The target is a HigA2-like helix-turn-helix domain-containing protein from Vibrio.

Target sequence: MTKKTETPDGGSLSFRLILASRVKKEILERNWGQVEAAKNLETSQSRISYVMNLKVEELAEKSLLKMLILLGHEIDSELVEEHGEEFIRVEIHKPTK

Starting nanobody, numbered sequentially along the chain: EVQLVESGGGLVQTGGSLRLSCTASGSISIFDVLGWYRQVPGTQYELVAGIISDGTTVYEDSVKGRFTISRDNAKNTLYLQMNSLKPEDTGMYYCAGLLFPPLSSSWGQGTQVTVSS

Modelled complex:
């Protein structure tokens, strides 16, 4: 069974770039400095620096997903069929309040 | 719903240069990530270069120092300047715009780049 994400299959770098860019955007929208971001996202200042500079090679997908969950995102997955192959589609969204 | 069209591909000798363009039917500033991807048939797509909304860029290691991604928001166009081309750079190049959340993508149809030795 071949597993694919909803994003283009451009490798782990592509997925991590997407996730990190969103975490960075969320940090900037909240006007957090790196110390505050590290505290609120339960991570180190160095990892926040990696996010802010998009050093995605240094960031694990799991770590980025945790940060998004802490920022109020939800992660859904489902099995879908396209072109005769089964895929795992991953949706990441932010519920409205 | 934003449509992307690539151009600028072609045949070039090793050491040569090409400039790829990707023109959008709407504002490219809506995308969280704009990127160039490449594929040799029968292989995975590979992110070559990306640019996010604040202008920060990311490059795959094999192209750093040789390729430059840029954009012109007024023209709704994304560019890839490719210098010092190698046969290993041969492939189909795609422009993609990614939105988040929810995660979704828009892709062009691709432009072929062929680097001869």
């Amino acid at each position: 069974m071949t597993k694919k994400t909803e994003t283009p299959d451009g490798g782990s770098l592509s997925f991590r770039l997407i996730l990190a860019s969103r975490v960075k955007k969320e940090i900037l929208e909240r006007n957090w400095g790196q110390v505050e971001a590290a505290k609120n996202l339960e991570t180190s200042q160095s990892r926040i620096s990696y996010v802010m500079n998009l050093k995605v090679e240094e960031l694990a997908e799991k770590s980025l997903l945790k940060m998004l969950i802490l920022l109020g995102h939800e992660i859904d997955s489902e099995l879908v069929e396209e072109h005769g192959e089964e895929f795992i589609r991953v949706e990441i969204h932010k519920p409205t309040k | 719903e934003v449509q992307l069209v690539e151009s600028g591909g072609g045949l070039v000798q090793t050491g040569g240069s090409l400039r790829l363009s990707c023109t959008a039917s709407g504002s490219i500033s809506i995308f969280d990530v704009l990127g160039w991807y490449r594929q040799v048939p029968g292989t995975q797509y590979e992110l070559v270069a990306g640019i996010i909304s604040d202008g920060t860029t990311v490059y795959e290691d094999s192209v750093k120092g040789r390729f430059t991604i840029s954009r012109d928001n007024a023209k709704n166009t994304l560019y890839l300047q490719m210098n010092s081309l190698k046969p290993e750079d041969t492939g189909m190049y795609y422009c993609a715009g990614l939105l988040f959340p929810p995660l979704s993508s828009s892709w062009g149809q691709g432009t072929q780049v062929t680097v001869s030795s």

All structures and effects on binding here are computed predictions, not measurements.

Do the binder swaps Phe100Asn and Ser105Val, both in CDR3, raise affinity? Phe100 rests against the target's Ile18, Leu19, Arg22, Leu68 and Ile92, while Ser105 grazes its Pro8. No, predicted affinity falls, and the starting design remains the reference. No reliable pose emerges, though a small polar asparagine probably suits this greasy patch poorly.

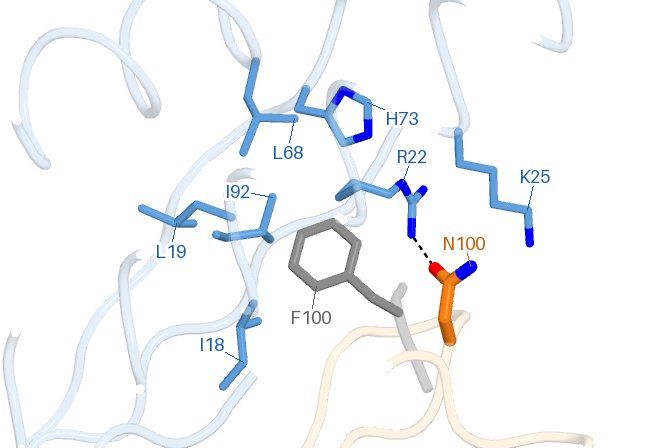
Phe100Asn near target Ile18, Arg22 and Ile92, with the old side chain gray, the new one orange and target residues blue. In every panel, a dashed line is a polar contact in that particular model; the discussion ignores those that don't recur across predictions.

Does Pro101Glu, replacing a CDR3 proline that lies against the target's Arg22 and His93, make binding tighter or looser? Far tighter, by prediction, and it becomes the reference. Glu101 keeps the His93 contact as the pose shifts. Binder Leu103 gains a backbone hydrogen bond to target Glu91, although Asp32 loses its salt bridge to target Lys25. Removing the rigid proline may let the loop settle better.

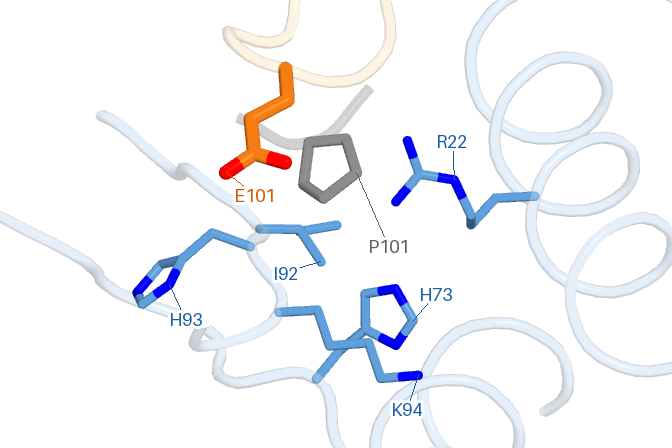
Pro101Glu beside target Arg22 and His93.

Would Thr56Asp with Phe100Trp tighten or loosen the grip? Thr56, in CDR2, hydrogen-bonds to the target's Lys24 and touches Leu54, while Phe100 covers the patch around Ile18. The pair is predicted to loosen it greatly. Asp56 forms a salt bridge with Lys24, but binder Asp54 loses its own, so little seems gained. Trp100 misses target Leu68 and His73, and Leu103's backbone bond disappears, perhaps because the larger ring displaces the loop.

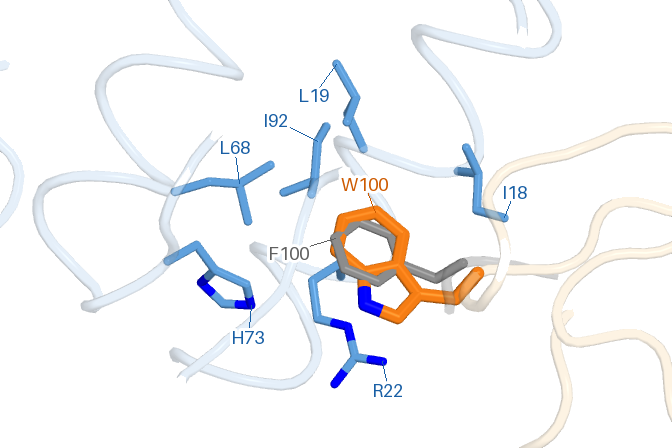
Phe100Trp among target Ile18, Leu19, Arg22 and Ile92.

Is there affinity to gain from Thr56Ile plus Leu98Val? Thr56 bonds to the target's Lys24, and Leu98, in CDR3, meets its Ser14 and Ile18. No, computed affinity drops. Ile56 still touches target Leu54 but has no hydroxyl for Lys24. Val98 trades Ser14 for Pro8, and the pose shifts, taking binder Val33 off Ile18. Either swap could be responsible.

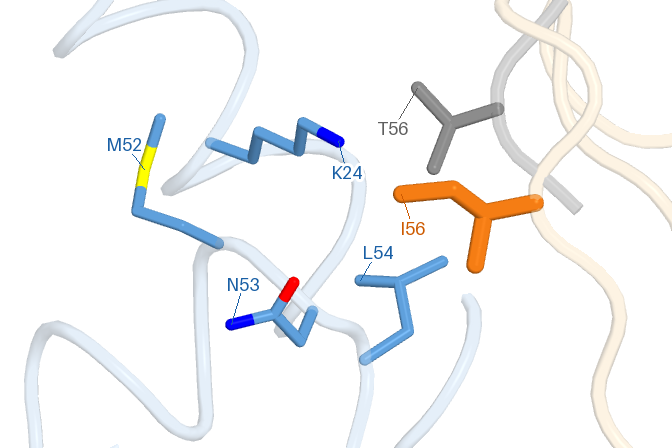
Thr56Ile near target Lys24 and Leu54.

How does a variant with Val33Leu and Leu103Val compare with the reference? Val33, in CDR1, touches the target's Leu17 and Ile18, while Leu103 touches Ile18 and bonds to Glu91. It is expected to bind more loosely. Leu33 adds target Ser14, but Val103 exchanges both its contacts for Ile92. Binder Leu98 and Phe100 also leave Ile18, suggesting that packing around this residue is easily disturbed.

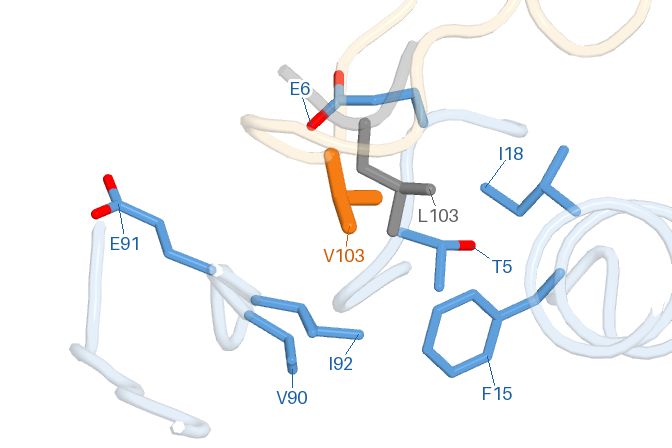
Leu103Val near target Ile18, Glu91 and Ile92.

Would Leu98Ile alone, at the position touching the target's Ser14 and Ile18, firm up or relax the hold? Relax it, the prediction says. Like valine, isoleucine trades Ser14 for Pro8, and the pose again shifts, with binder Val33 leaving Ile18. Both replacements branch close to the backbone, so leucine's shape probably matters as well as its greasiness.

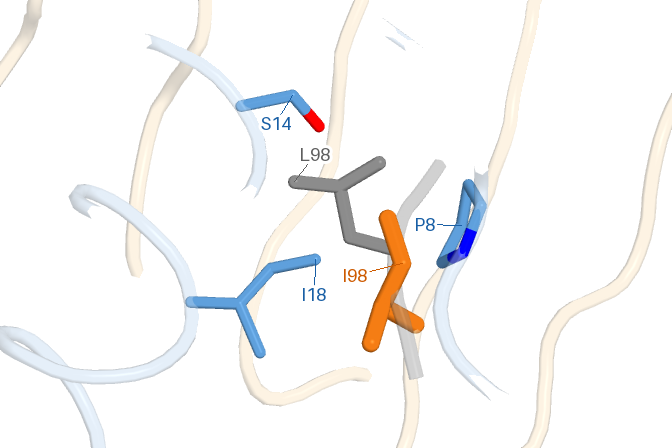
Leu98Ile with target Pro8, Ser14 and Ile18.

Do Asp54Tyr and Glu101Leu improve affinity? Asp54, in CDR2, forms a salt bridge with the target's Lys24, and Glu101 leans on its His93. No, predicted affinity falls sharply. Tyr54 lies against target Lys25 and Leu28, Leu101 makes only glancing contacts, and Leu103 loses its backbone bond. Removing two acids that sit near positive target residues is a plausible cause, though this round cannot separate them.

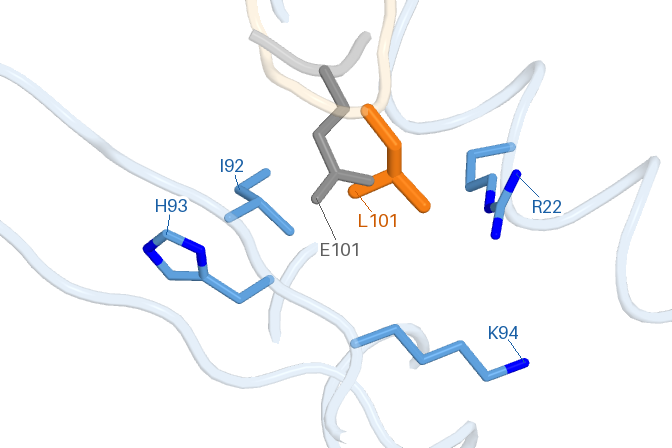
Leu101 in place of Glu101, near target Arg22, Ile92 and His93.

Is binding tighter or looser with Val58Gln and Pro102Lys? Val58, in CDR2, touches the target's Leu54, and Pro102, in CDR3, only brushes Glu91. Looser, as modelled. Gln58 adds a hydrogen bond to target Glu57, while Lys102 stays peripheral. However, binder Asp61 comes near the like-charged Glu57, and Leu98 and Leu103 leave Ile18. These costs may outweigh the new bond.

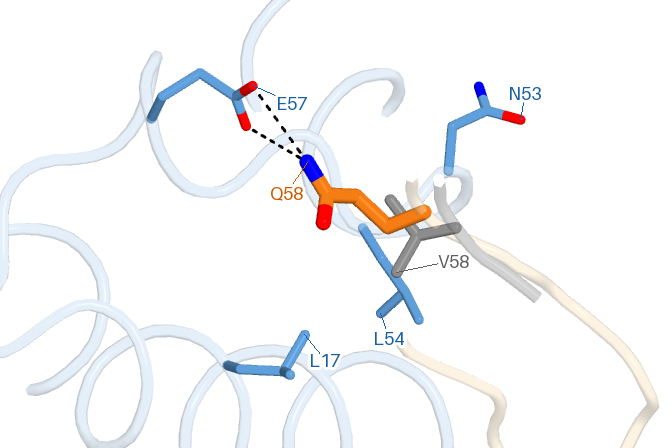
Val58Gln near target Leu54 and Glu57.

Would Phe100Leu with Ser104Gly strengthen or weaken the grip? Phe100 contacts the target's Ile18, Arg22, Leu68, His73 and Ile92, whereas Ser104, in CDR3, has no lasting partner. The pair is predicted to strengthen it and becomes the reference, keeping Glu101. Leu100 retains Ile18, Arg22 and Ile92, and Gly104 skims target Glu6. Binder Asp32 gains a salt bridge to Arg22 and a backbone hydrogen bond to Ser21. A smaller hydrophobic side chain, a more flexible loop, or both may allow this fit.

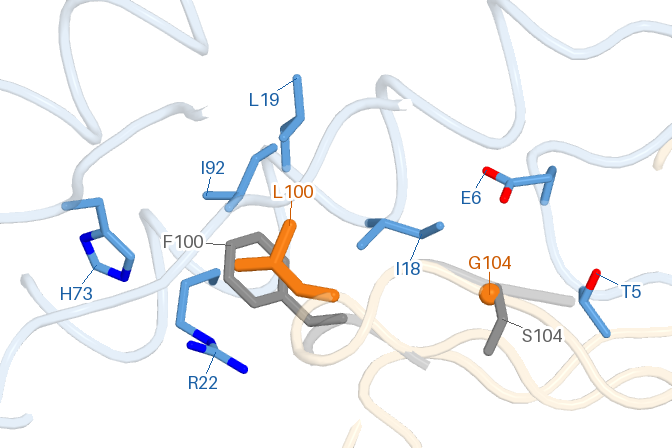
Phe100Leu and Ser104Gly with target Glu6, Ile18, Arg22 and Ile92.

Are Val58Tyr and Ser105Ala an affinity-raising pair? Val58 now touches the target's Leu17 and Leu54, and Ser105 has no regular contact. Yes, computed affinity improves, and both swaps join the reference. Tyr58 spans target Leu13, Leu17, Val56 and Glu57 and hydrogen-bonds to Glu57, so it offers a broad nonpolar face along with a polar tip. Ala105 and the framework's Tyr37 and Tyr45 gather on target Pro8. Either site could supply the gain.

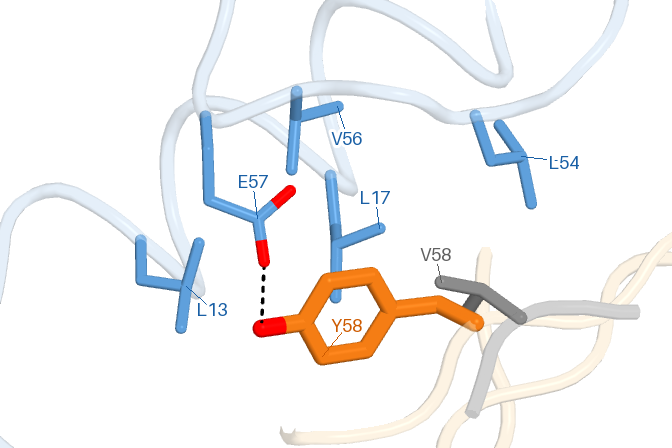
Val58Tyr among target Leu13, Leu17, Val56 and Glu57.

Does a variant with Gly104Asn and Ser106Thr bind more tightly or more loosely? Gly104 skims the target's Lys4, Thr5 and Glu6, and Ser106 its Lys3. Neither, as it is predicted to bind about as well, and the reference stays. Both new residues merely brush target Lys4, which probably explains why they matter so little.

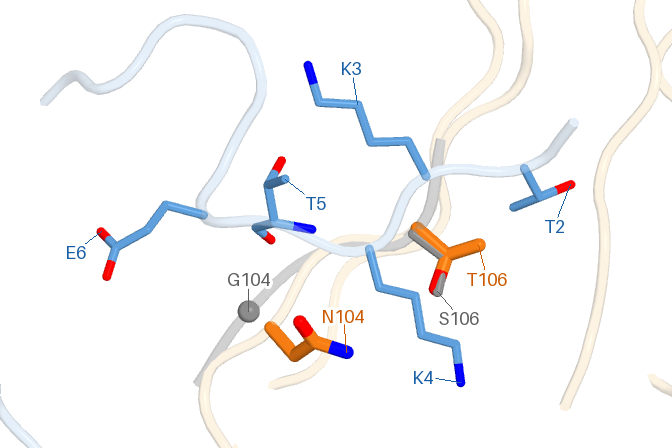
Gly104Asn and Ser106Thr beside target Lys3, Lys4, Thr5 and Glu6.

Would Glu101Pro with Gly104Ser, restoring both starting residues, tighten or loosen the hold? Glu101 now forms a salt bridge with the target's Arg22 and touches His93, while Gly104 lies lightly by Glu6. Loosen it, according to the prediction. Pro101 touches target Arg22, His73, His93 and Lys94 but cannot pair charges, and Ser104 finds no stable partner. Binder Tyr37 and Tyr45 leave Pro8. Given the earlier single swap at 101, proline is the likelier cause.

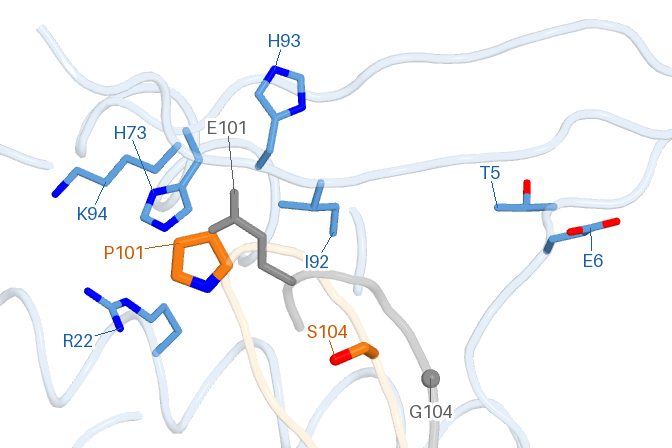
Glu101Pro and Gly104Ser with target Glu6, Arg22 and His93.

Does affinity rise with Tyr58Phe and Pro102Arg? Tyr58 covers the target's Leu13, Leu17 and Val56 and bonds to Glu57, while Pro102 has no consistent contact. No, predicted affinity drops steeply. Phe58 keeps the hydrophobic contacts but loses Glu57, and Arg102 hardly reaches target Thr5. The missing hydroxyl may matter, but so may the loss of a proline that shapes CDR3.

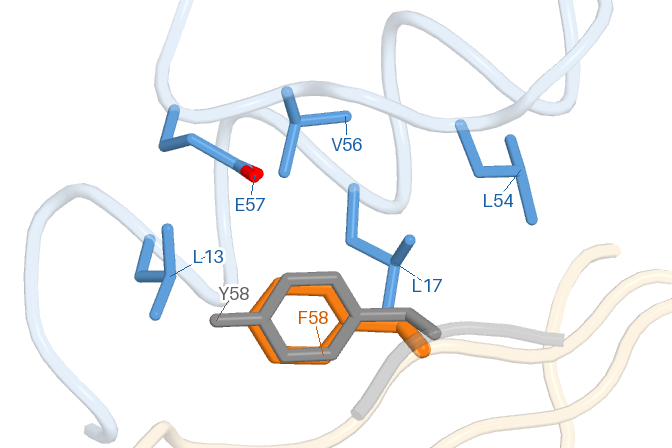
Tyr58Phe near target Leu13, Leu17, Val56 and Glu57.

How do Ile52Asn and Thr56Tyr fare against the reference? Both CDR2 residues touch the target's Leu54, and Thr56 also touches Asn53 and bonds to Lys24. The variant is expected to bind far more loosely. Tyr56 hydrogen-bonds to Asn53 instead, Asn52 puts a polar group against Leu54, and binder Asp32 loses its bond to target Ser21. Added bulk and a poorer hydrophobic match could both contribute.

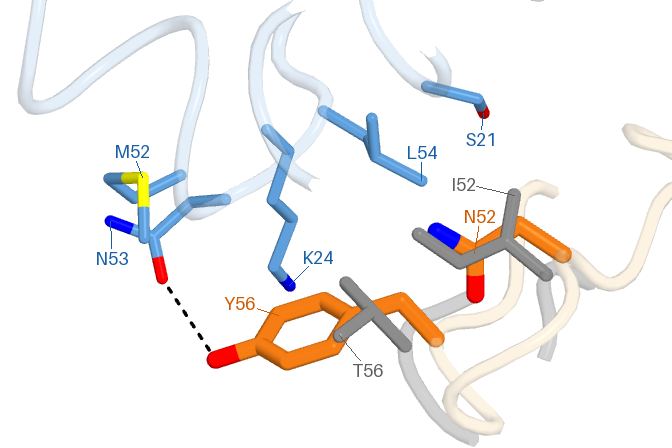
Thr56Tyr and Ile52Asn around target Lys24, Asn53 and Leu54.

Would Val33Ser with Ser106Asn make the grip firmer or slacker? Val33 sits on the target's Leu17 and Ile18, and Ser106 grazes Lys3. Slacker, as computed. Ser33 keeps only Leu17, Asn106 has no settled contact, and binder Tyr37 and Tyr45 leave target Pro8. Serine is probably too small and polar to cover this part of the helix.

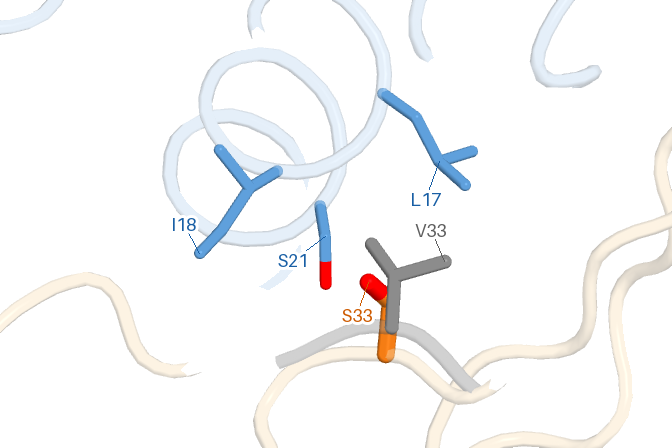
Val33Ser beside target Leu17 and Ile18.

Is affinity gained with Val33Pro and Tyr58Phe? Val33 meets the target's Leu17 and Ile18, and Tyr58 reaches from Leu13 to its hydrogen bond with Glu57. No, predicted affinity is much lower. The pose is too uncertain for contacts to explain this, though proline could distort CDR1 and phenylalanine again lacks the hydroxyl.

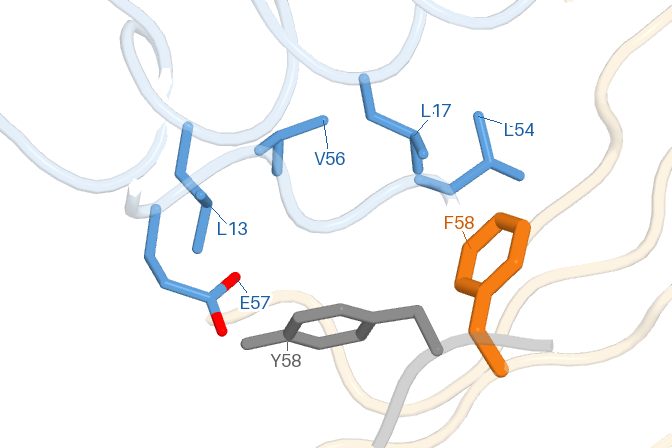
Tyr58Phe with target Leu17, Val56 and Glu57.

The best design overall carries Val58Tyr, Phe100Leu, Pro101Glu, Ser104Gly and Ser105Ala, and is predicted to bind far better than the starting nanobody, with a confidently modelled interface.

Its sequence: EVQLVESGGGLVQTGGSLRLSCTASGSISIFDVLGWYRQVPGTQYELVAGIISDGTTYYEDSVKGRFTISRDNAKNTLYLQMNSLKPEDTGMYYCAGLLLEPLGASWGQGTQVTVSS

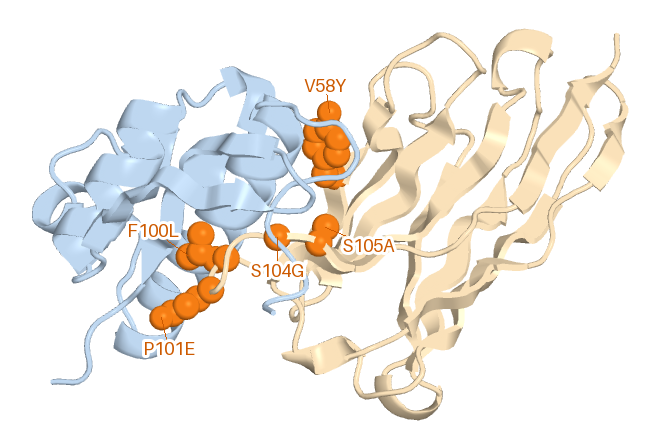
The whole final complex, with the target pale blue, the binder pale orange and the changed side chains as orange spheres.

For this target, the predictions favor well-fitted, medium-sized hydrophobic side chains on the helix bearing Leu17 and Ile18: binder Val33, Leu98 and Leu100, with Leu47 and Leu103 alongside. They favor a tyrosine at 58, whose ring covers target Leu13, Leu17 and Val56 while its hydroxyl reaches Glu57, and Ile52 against target Leu54. Around these, binder Asp32 and Glu101 pair with target Arg22, and Asp54 and Thr56 hold Lys24. Binder Tyr37, Tyr45, Ala105 and Trp107 surround target Pro8, while 104 and 106 seem to allow some variation.

The clearest things to avoid, by prediction, are proline at 101 and isoleucine at 98. Paired swaps also argue, less directly, against polar residues at 33, 52 or 100, tryptophan at 100, replacing Asp54 or Thr56, removing Tyr58's hydroxyl, and positive charges at 102.